The target is a ferrous iron transporter FeoA-like domain-containing protein from Gammaproteobacteria: MIKHNTSTKAFPLVMASKGEWVEIVGVTGGQVWENELVELGLIDGKKIQICHNYRASGMVVIHKGTRVALGKMLVHKVMVVPVLN

The starting binder is an antibody Fv: VH: DVQLQESGPSLVKPSQTLSLTCSVTGDSSIVVQLSWIRKFPGNRLEYMGYVYDDNDTYYNPSLKSRISITRDTSKNQYYLDLNSVTTEDTATYYCANFFRGYWGQGTLVTVSA VL: DIVLTQSPATLSVTPGNSVSLSCRASQSVYLQLHWYQQKSHESPRLLIKYISIRDSGIPSRFRGRGRGTRFRLSINSVETEDFGMYFCQQRWTDNSTFGGGTKLEIK

Folding the sequences together gives this model.
């Protein structure tokens, strides 16, 4: 019997490593942050791959084959889960 | 595959606190926030507020003095408390996750003496 | 608060015909305009998100469009299961609001 209390917890996008695939599941800190994510085009196909993680300087992700730069504050607000293979 | 289900009393007396629970079942890992919405007689929808699993919380200003939205992530449950209710709080109450478009089936709460 | 005004309040249509439902916002909501269907005794069902993106499983006869403050939901070749209430929602601000709804009914 598999223990079900250990499902993968969502975590801030800033914690994701280069090459990792994640799925966006929410945006905390107020609607202003989700609106920024939407303006960057990350609303259709919420699965993204980490291209570079600069931590204090933000992040570059790949979304539908296009690189998208995310600011340092936004990457702390975006909540993700791993995409399992 | 996620299901949301509201539970709680269907009848509350004026001046009491309305308390509801939203239970999340299925793949709960993708539900990181919960919103409460109510539908009054006459089909008007009113957004009440949200809570995230990190306790980021928002309340509709019209309810801010009376409302509390909380969570217990270990139980996959979210809670609504609405204090000092009147007959004008009679509505069908829904919990929802807007990011994924999941809604519970709703629970009618009648406020009556 | 951002007021969403839906028109018409009621729209009567013969199955097979096409309809267009209107939602007007009191100020710009950018891409944060979403459409729901609600049938009697059911919860709302998300149809269209971010103006024009159909949610998973939504038939292609449902299409959303608009910008700024004016938005429309089109239903091409209405089917009998489409009758019910339709609501627009804005999520531009934390205090989300809904339109008053359009009832789609059989003519």
């Amino acid at each position: 019997m598999i223990k079900h209390n250990t499902s993968t917890k969502a975590f801030p996008l800033v914690m994701a490593s280069k090459g990792e695939w994640v799925e966006i599941v929410g945006v905390t800190g107020g609607q202003v942050w989700e609106n920024e994510l939407v303006e960057l085009g990350l609303i259709d196909g919420k699965k993204i791959q980490i291209c570079h993680n600069y931590r204090a300087s933000g992040m570059v992700v790949i979304h539908k084959g296009t690189r998208v730069a995310l600011g340092k504050m936004l990457v702390h607000k975006v909540m993700v889960v791993p995409v399992l293979n | 595959d996620v299901q949301l289900q509201e539970s709680g009393p269907s009848l509350v007396k004026p001046s009491q606190t309305l308390s509801l629970t939203c239970s999340v079942t299925g793949d709960s890992s993708i539900v990181v926030q919960l919103s409460w919405i109510r539908k009054f007689p006459g089909n008007r929808l009113e957004y009440m507020g949200y809570v995230y699993d990190d306790n980021d919380t928002y309340y509709n200003p019209s309810l801010k003095s009376r409302i509390s939205i909380t969570r217990d992530t270990s139980k996959n449950q979210y809670y609504l408390d609405l204090n000092s209710v009147t007959t004008e709080d009679t509505a069908t109450y829904y919990c929802a996750n807007f990011f994924r478009g999941y809604w519970g089936q709703g629970t009618l709460v009648t406020v009556s003496a | 608060d951002i007021v969403l005004t839906q028109s018409p309040a009621t729209l009567s249509v013969t199955p097979g015909n096409s309809v267009s439902l209107s939602c007007r916002a009191s100020q710009s909501v950018y891409l944060q305009l979403h459409w729901y269907q609600q049938k009697s005794h059911e919860s709302p069902r998300l149809l269209i998100k971010y103006i024009s993106i159909r949610d998973s499983g939504i038939p292609s006869r449902f299409r959303g469009r608009g910008r700024g403050t004016r938005f429309r939901l089109s239903i091409n070749s209405v089917e009998t299961e489409d009758f019910g209430m339709y609501f627009c929602q804005q999520r531009w601000t934390d205090n989300s609001t809904f339109g008053g709804g359009t009832k789609l009914e059989i003519k």

HC and LC mark the antibody's heavy and light chains, each numbered sequentially, and residues without either label belong to the target. Every structure and binding effect described here is computed, not measured.

The site spans strands, a helix and nearby loops. On the strands, HC Ile30, HC Val32 and HC Phe99 cover a largely nonpolar patch formed by Ile24, Val25, Gly26, Met79 and Val81, while HC Arg100 pairs with Glu23. HC Tyr52 rests on Thr28, in the loop leading to the helix. The light chain meets that helix through polar contacts with Gln31, Glu34 and Asn35, and also lies against Val38 and the loop residue Ile43. Each variant is made from the current lead, which at first is the starting design.

HC R100L replaces the CDR-H3 arginine that forms a salt bridge with Glu23. The variant scores far below the starting design, and its position on the target cannot be modelled with confidence. Leucine offers hydrocarbon surface but no positive charge, so loss of the ion pair is the likely cause.

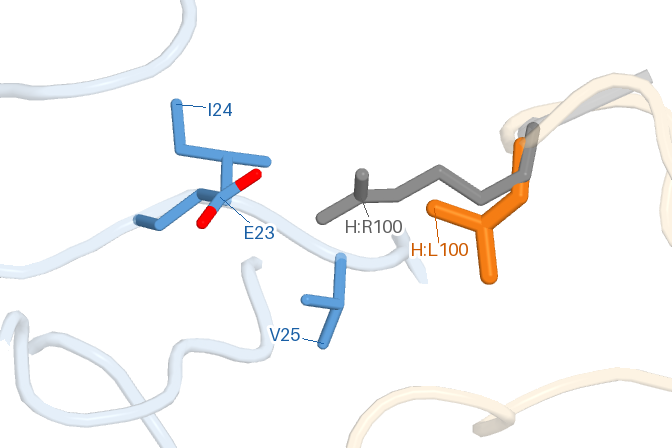
HC R100L is laid onto the earlier pose, with the old side chain in gray, the new one in orange, and target Glu23, Ile24 and Val25 in blue. The close-ups each come from a single predicted structure, whose polar contacts are dashed; a bond that most other predictions lack is treated as absent in the text.

In CDR-H1, HC V32R alters a valine that sits against Val25, Gly26 and Met79. This scores far below the current lead and yields no dependable model of the complex. Arginine is long and costly to strip of water, so it probably fits poorly where a compact side chain meets a nonpolar surface.

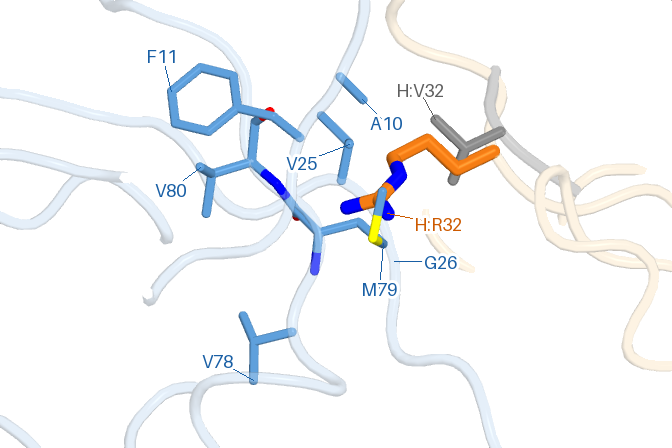
HC V32R is overlaid on the earlier pose near target Val25, Gly26 and Met79.

HC Y52L exchanges the CDR-H2 tyrosine resting on Thr28 for leucine. The result scores far below the current lead, with no reliable placement on the target. Leucine has neither the ring nor the hydroxyl, and a purely aliphatic side chain may be a poor partner for this polar loop.

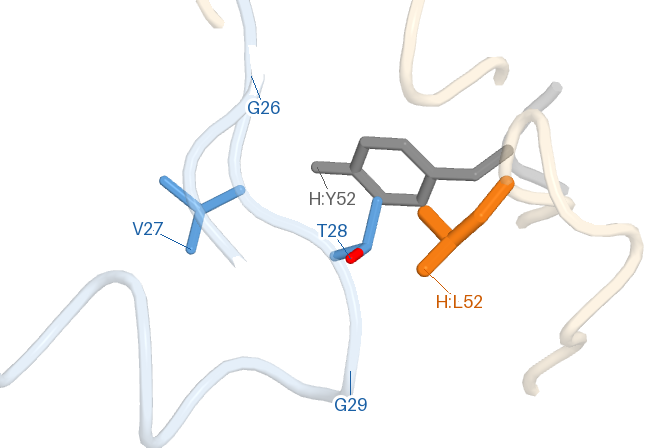
HC Y52L is superimposed on the earlier pose beside target Val27, Thr28 and Gly29.

Next door, HC D53V replaces an aspartate that has no consistent contact with the target. It scores above the starting design and becomes the current lead. HC Val53 only grazes Met79, so direct packing explains little. Removing a charge from the rim of the nonpolar patch may help, as may a shift in the shape of CDR-H2.

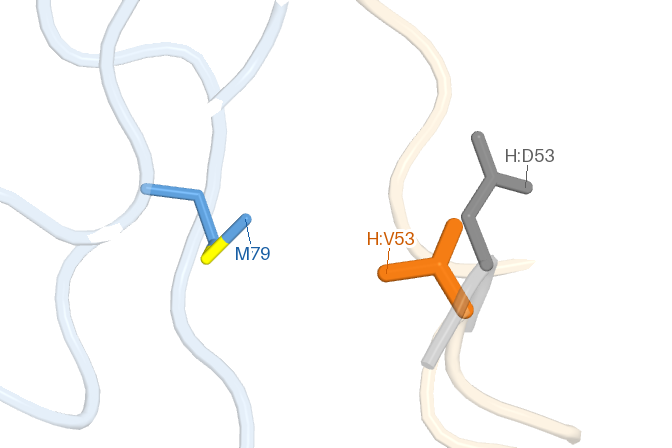
HC D53V is shown with target Met79.

With HC Val53 in place, HC R100P puts proline where arginine pairs with Glu23. The variant scores far below the current lead, and its bound arrangement is uncertain. Proline could distort CDR-H3, but the simpler inference is the one it shares with leucine: neither can form the salt bridge.

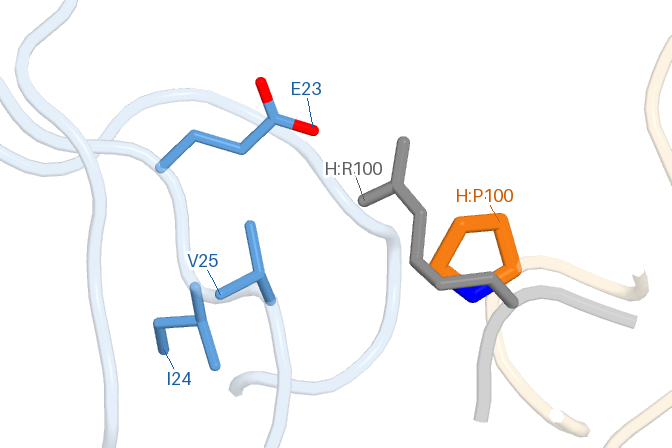
HC R100P is laid onto the earlier pose beside target Glu23, Ile24 and Val25.

HC Y52D replaces a tyrosine that, in the current lead, lies along Thr28, Gly29 and Gly30 and hydrogen-bonds to the Gly30 backbone. Aspartate scores above tyrosine, and the change is carried forward. HC Asp52 stays against Thr28 and bonds to the backbone of Gly29. Elsewhere, HC Asp54 gains packing and a hydrogen bond with Thr28, and HC Ser29 bonds to the Thr8 backbone. A short polar group probably lets neighboring residues settle onto the target while still engaging the loop backbone, which leucine's side chain cannot do.

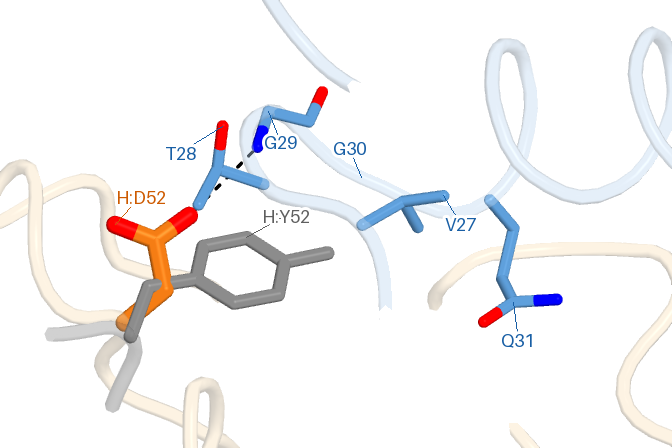
HC Y52D appears beside target Thr28, Gly29 and Gly30.

HC S29N changes the CDR-H1 serine that now bonds to the Thr8 backbone and leans on Lys9. It scores level with the current lead and is not kept. Asparagine preserves the hydrogen bond and rests on Thr8 instead of Lys9, apparently an even trade between small polar side chains.

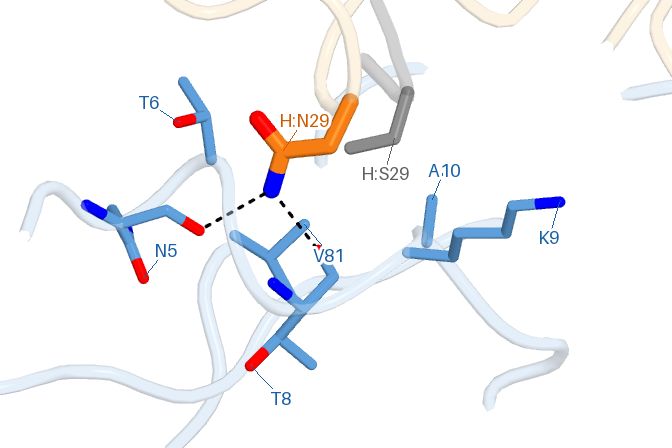
HC S29N is shown near target Thr8, Lys9 and Ala10.

HC D56N/R100G is combined with LC D94H. Beforehand, HC Asp56 touches Gly29 and bonds to its backbone, HC Arg100 pairs with Glu23, and LC Asp94 bonds to the Gln31 backbone. The combination scores far below the current lead and gives no trustworthy complex. Losing the arginine could be enough, given the earlier replacements there, but the effects of the three changes cannot be separated.

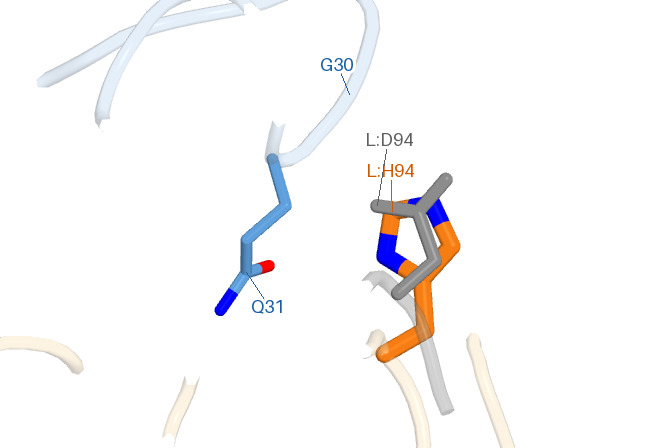
LC D94H is shown with target Gly30 and Gln31.

Another variant joins HC Q33V/D54N with LC W92I. HC Gln33 brushes Val27, HC Asp54 packs against and hydrogen-bonds to Thr28, and LC Trp92 in CDR-L3 lies on Asn35 while bonding to it through its own backbone. This variant scores above the current lead, so all three changes are kept.

HC Val33 still brushes Val27, HC Asn54 only skims Thr28, and LC Ile92 retains just the backbone bond to Asn35. HC Asp56 loses its hold on Gly29, while HC Ser29 gains a bond to the Ala10 backbone. Since most of these differences are losses, the contacts do not readily explain the gain, and no single change can take the credit.

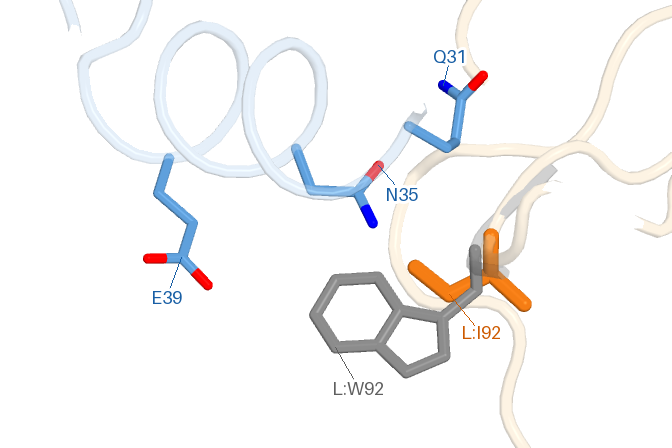
LC W92I is shown near target Gln31, Asn35 and Glu39.

HC I30V trims a carbon from the CDR-H1 isoleucine that rests on Val25. The variant scores about the same as the current lead, and isoleucine stays. Valine still reaches Val25, which suggests that the extra carbon contributes little.

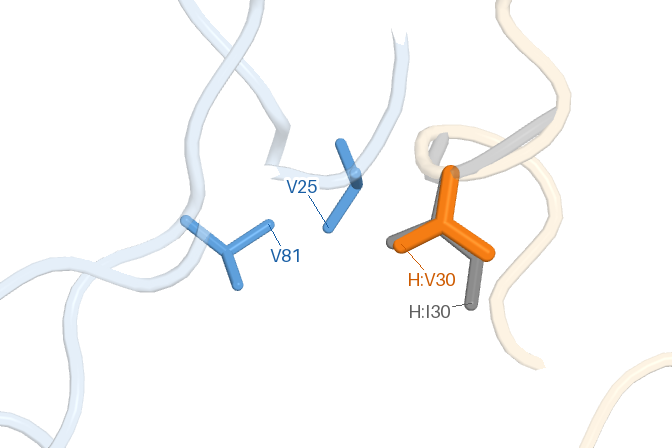
HC I30V appears with target Val25 and Val81.

HC S29G removes the side chain of a serine that bonds to the backbones of Thr8 and Ala10 and touches Lys9. It scores on a par with the current lead, which remains in place. Glycine gives up the Thr8 and Lys9 contacts but holds Ala10 through a backbone-to-backbone hydrogen bond. The position of the main chain may therefore matter more here than the side chain.

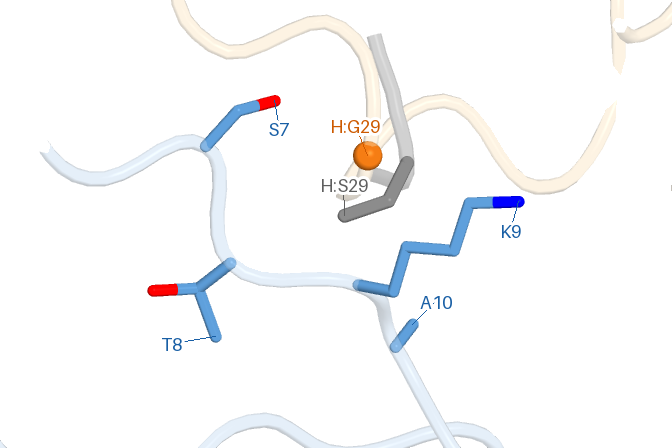
HC S29G is shown beside target Thr8, Lys9 and Ala10.

HC F99Y adds a hydroxyl to the CDR-H3 ring that covers Ile24, Val25, Gly26 and Glu34. The two designs score alike, so phenylalanine is retained. Tyrosine keeps the strand contacts but no longer lies against Glu34. The shared aromatic ring probably does most of the work.

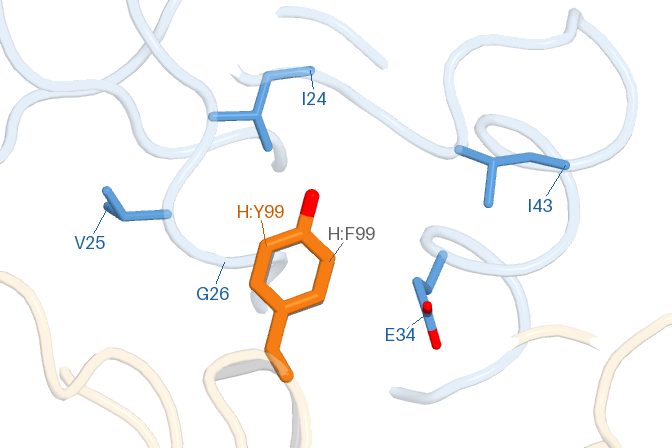
HC F99Y is shown among target Ile24, Val25, Gly26 and Glu34.

HC V32W comes together with LC Y50F/D94L. HC Val32 sits on Val25, Gly26 and Met79; LC Tyr50 in CDR-L2 bonds to Glu34 and touches Val38 and Ile43; LC Asp94 bonds to the Gln31 backbone. The set scores far below the current lead, with no binding mode predicted reliably. Tryptophan may be too large for the valine's place, as arginine may have been, and both light-chain changes remove hydrogen-bonding groups. Any of these could be responsible.

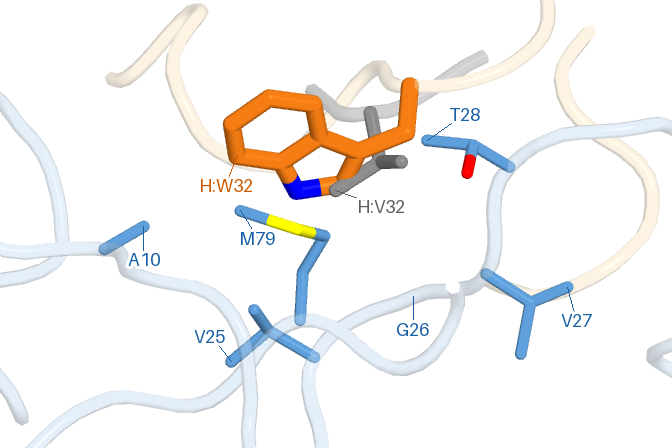
HC V32W is shown near target Val25, Gly26 and Met79.

HC D56V replaces a CDR-H2 aspartate that by now only grazes Gly29. It scores even with the current lead and is not adopted. Valine makes fuller contact with Gly29, but so small a patch of added packing seems to count for little.

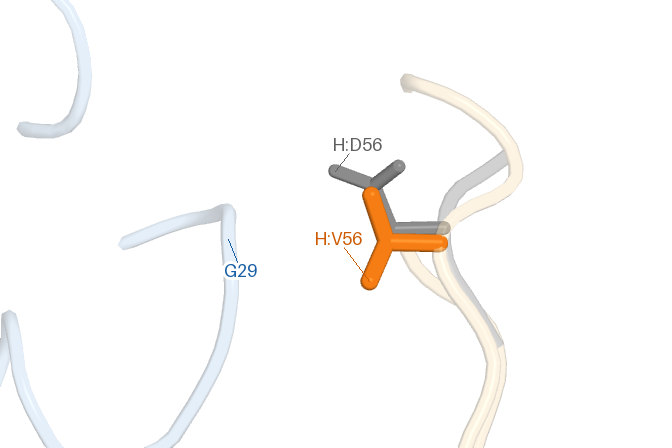
HC D56V appears with target Gly29.

In CDR-L3, LC T93L changes a threonine in light contact with Gln31. The variant scores far below the current lead. Leucine touches Gln31 just as lightly, so the local contacts do not explain the drop. On the other chain, however, HC Ser29 loses its bond to Ala10. One possibility is that threonine supports a loop shape that affects how the whole Fv sits.

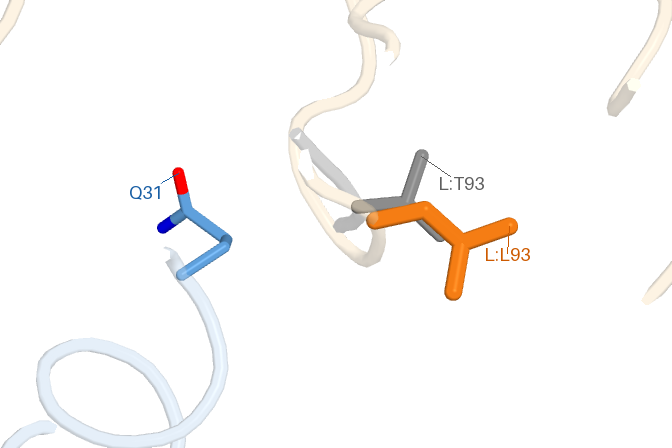
LC T93L is shown with target Gln31.

HC I30L moves the branch point of the side chain lying on Val25. It scores much like the current lead, and isoleucine again stays. Leucine keeps the Val25 contact, as valine does, so this position seems to accept aliphatic groups of differing shape.

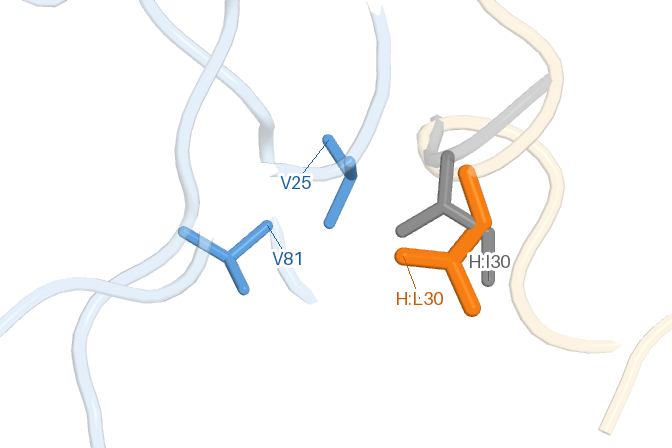
HC I30L is shown beside target Val25 and Val81.

HC D52F puts an aromatic ring in place of the aspartate that touches Thr28 and bonds to the Gly29 backbone. Phenylalanine scores far below aspartate and is not kept. It still meets Thr28, but the Gly29 bond disappears, as does the bond from HC Ser29 to Ala10. Tyrosine and aspartate can both hydrogen-bond to this loop, whereas leucine and phenylalanine side chains cannot, so polarity appears to matter more than size.

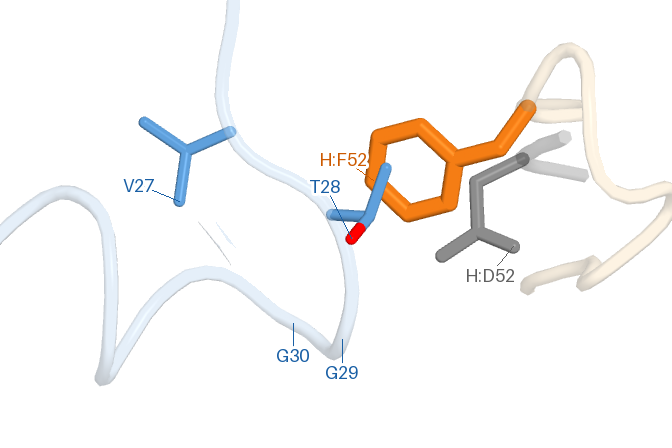
HC D52F is shown near target Thr28, Gly29 and Gly30.

The best design overall carries HC Q33V/Y52D/D53V/D54N and LC W92I: VH: DVQLQESGPSLVKPSQTLSLTCSVTGDSSIVVVLSWIRKFPGNRLEYMGYVDVNNDTYYNPSLKSRISITRDTSKNQYYLDLNSVTTEDTATYYCANFFRGYWGQGTLVTVSA VL: DIVLTQSPATLSVTPGNSVSLSCRASQSVYLQLHWYQQKSHESPRLLIKYISIRDSGIPSRFRGRGRGTRFRLSINSVETEDFGMYFCQQRITDNSTFGGGTKLEIK

It scores far above the starting design, and its interface is predicted with confidence.

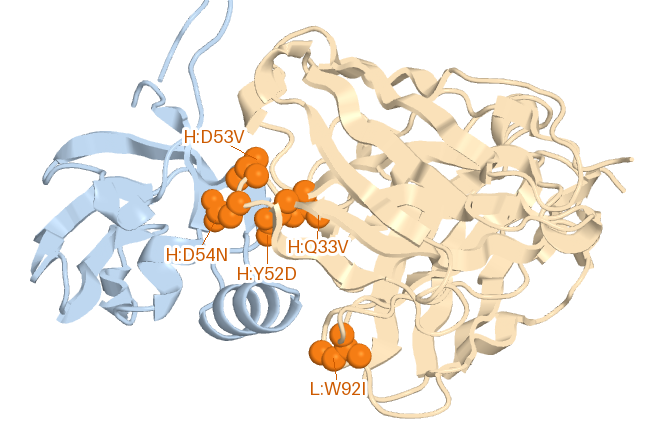
The final complex is shown with the target in pale blue, the binder in pale orange, and side chains that differ from the start as orange spheres.

Against this target, the predictions favor nonpolar cover for the strand around Val25, flanked by specific polar contacts. That means a compact valine at HC 32, an aromatic ring at HC 99 and an aliphatic side chain at HC 30, with arginine at HC 100 to meet Glu23. Beside Thr28 and Gly29 they favor a short hydrogen-bonding side chain at HC 52, with aspartate the best of those tried, and valine over aspartate at HC 53. HC 29 and HC 56 are more forgiving.

On the helix, the favored model surrounds Glu34 with a salt bridge from LC Arg91 and hydrogen bonds from LC Gln32 and LC Tyr50. LC Leu31 covers Val38, the backbone of LC Ile92 holds Asn35, and LC Asp94 bonds to the Gln31 backbone, although no variant tests these roles singly. The predictions argue against giving up HC Arg100, placing a long charged residue at HC 32, making HC 52 purely hydrophobic, or putting leucine in place of LC Thr93, however slight that threonine's contact looks.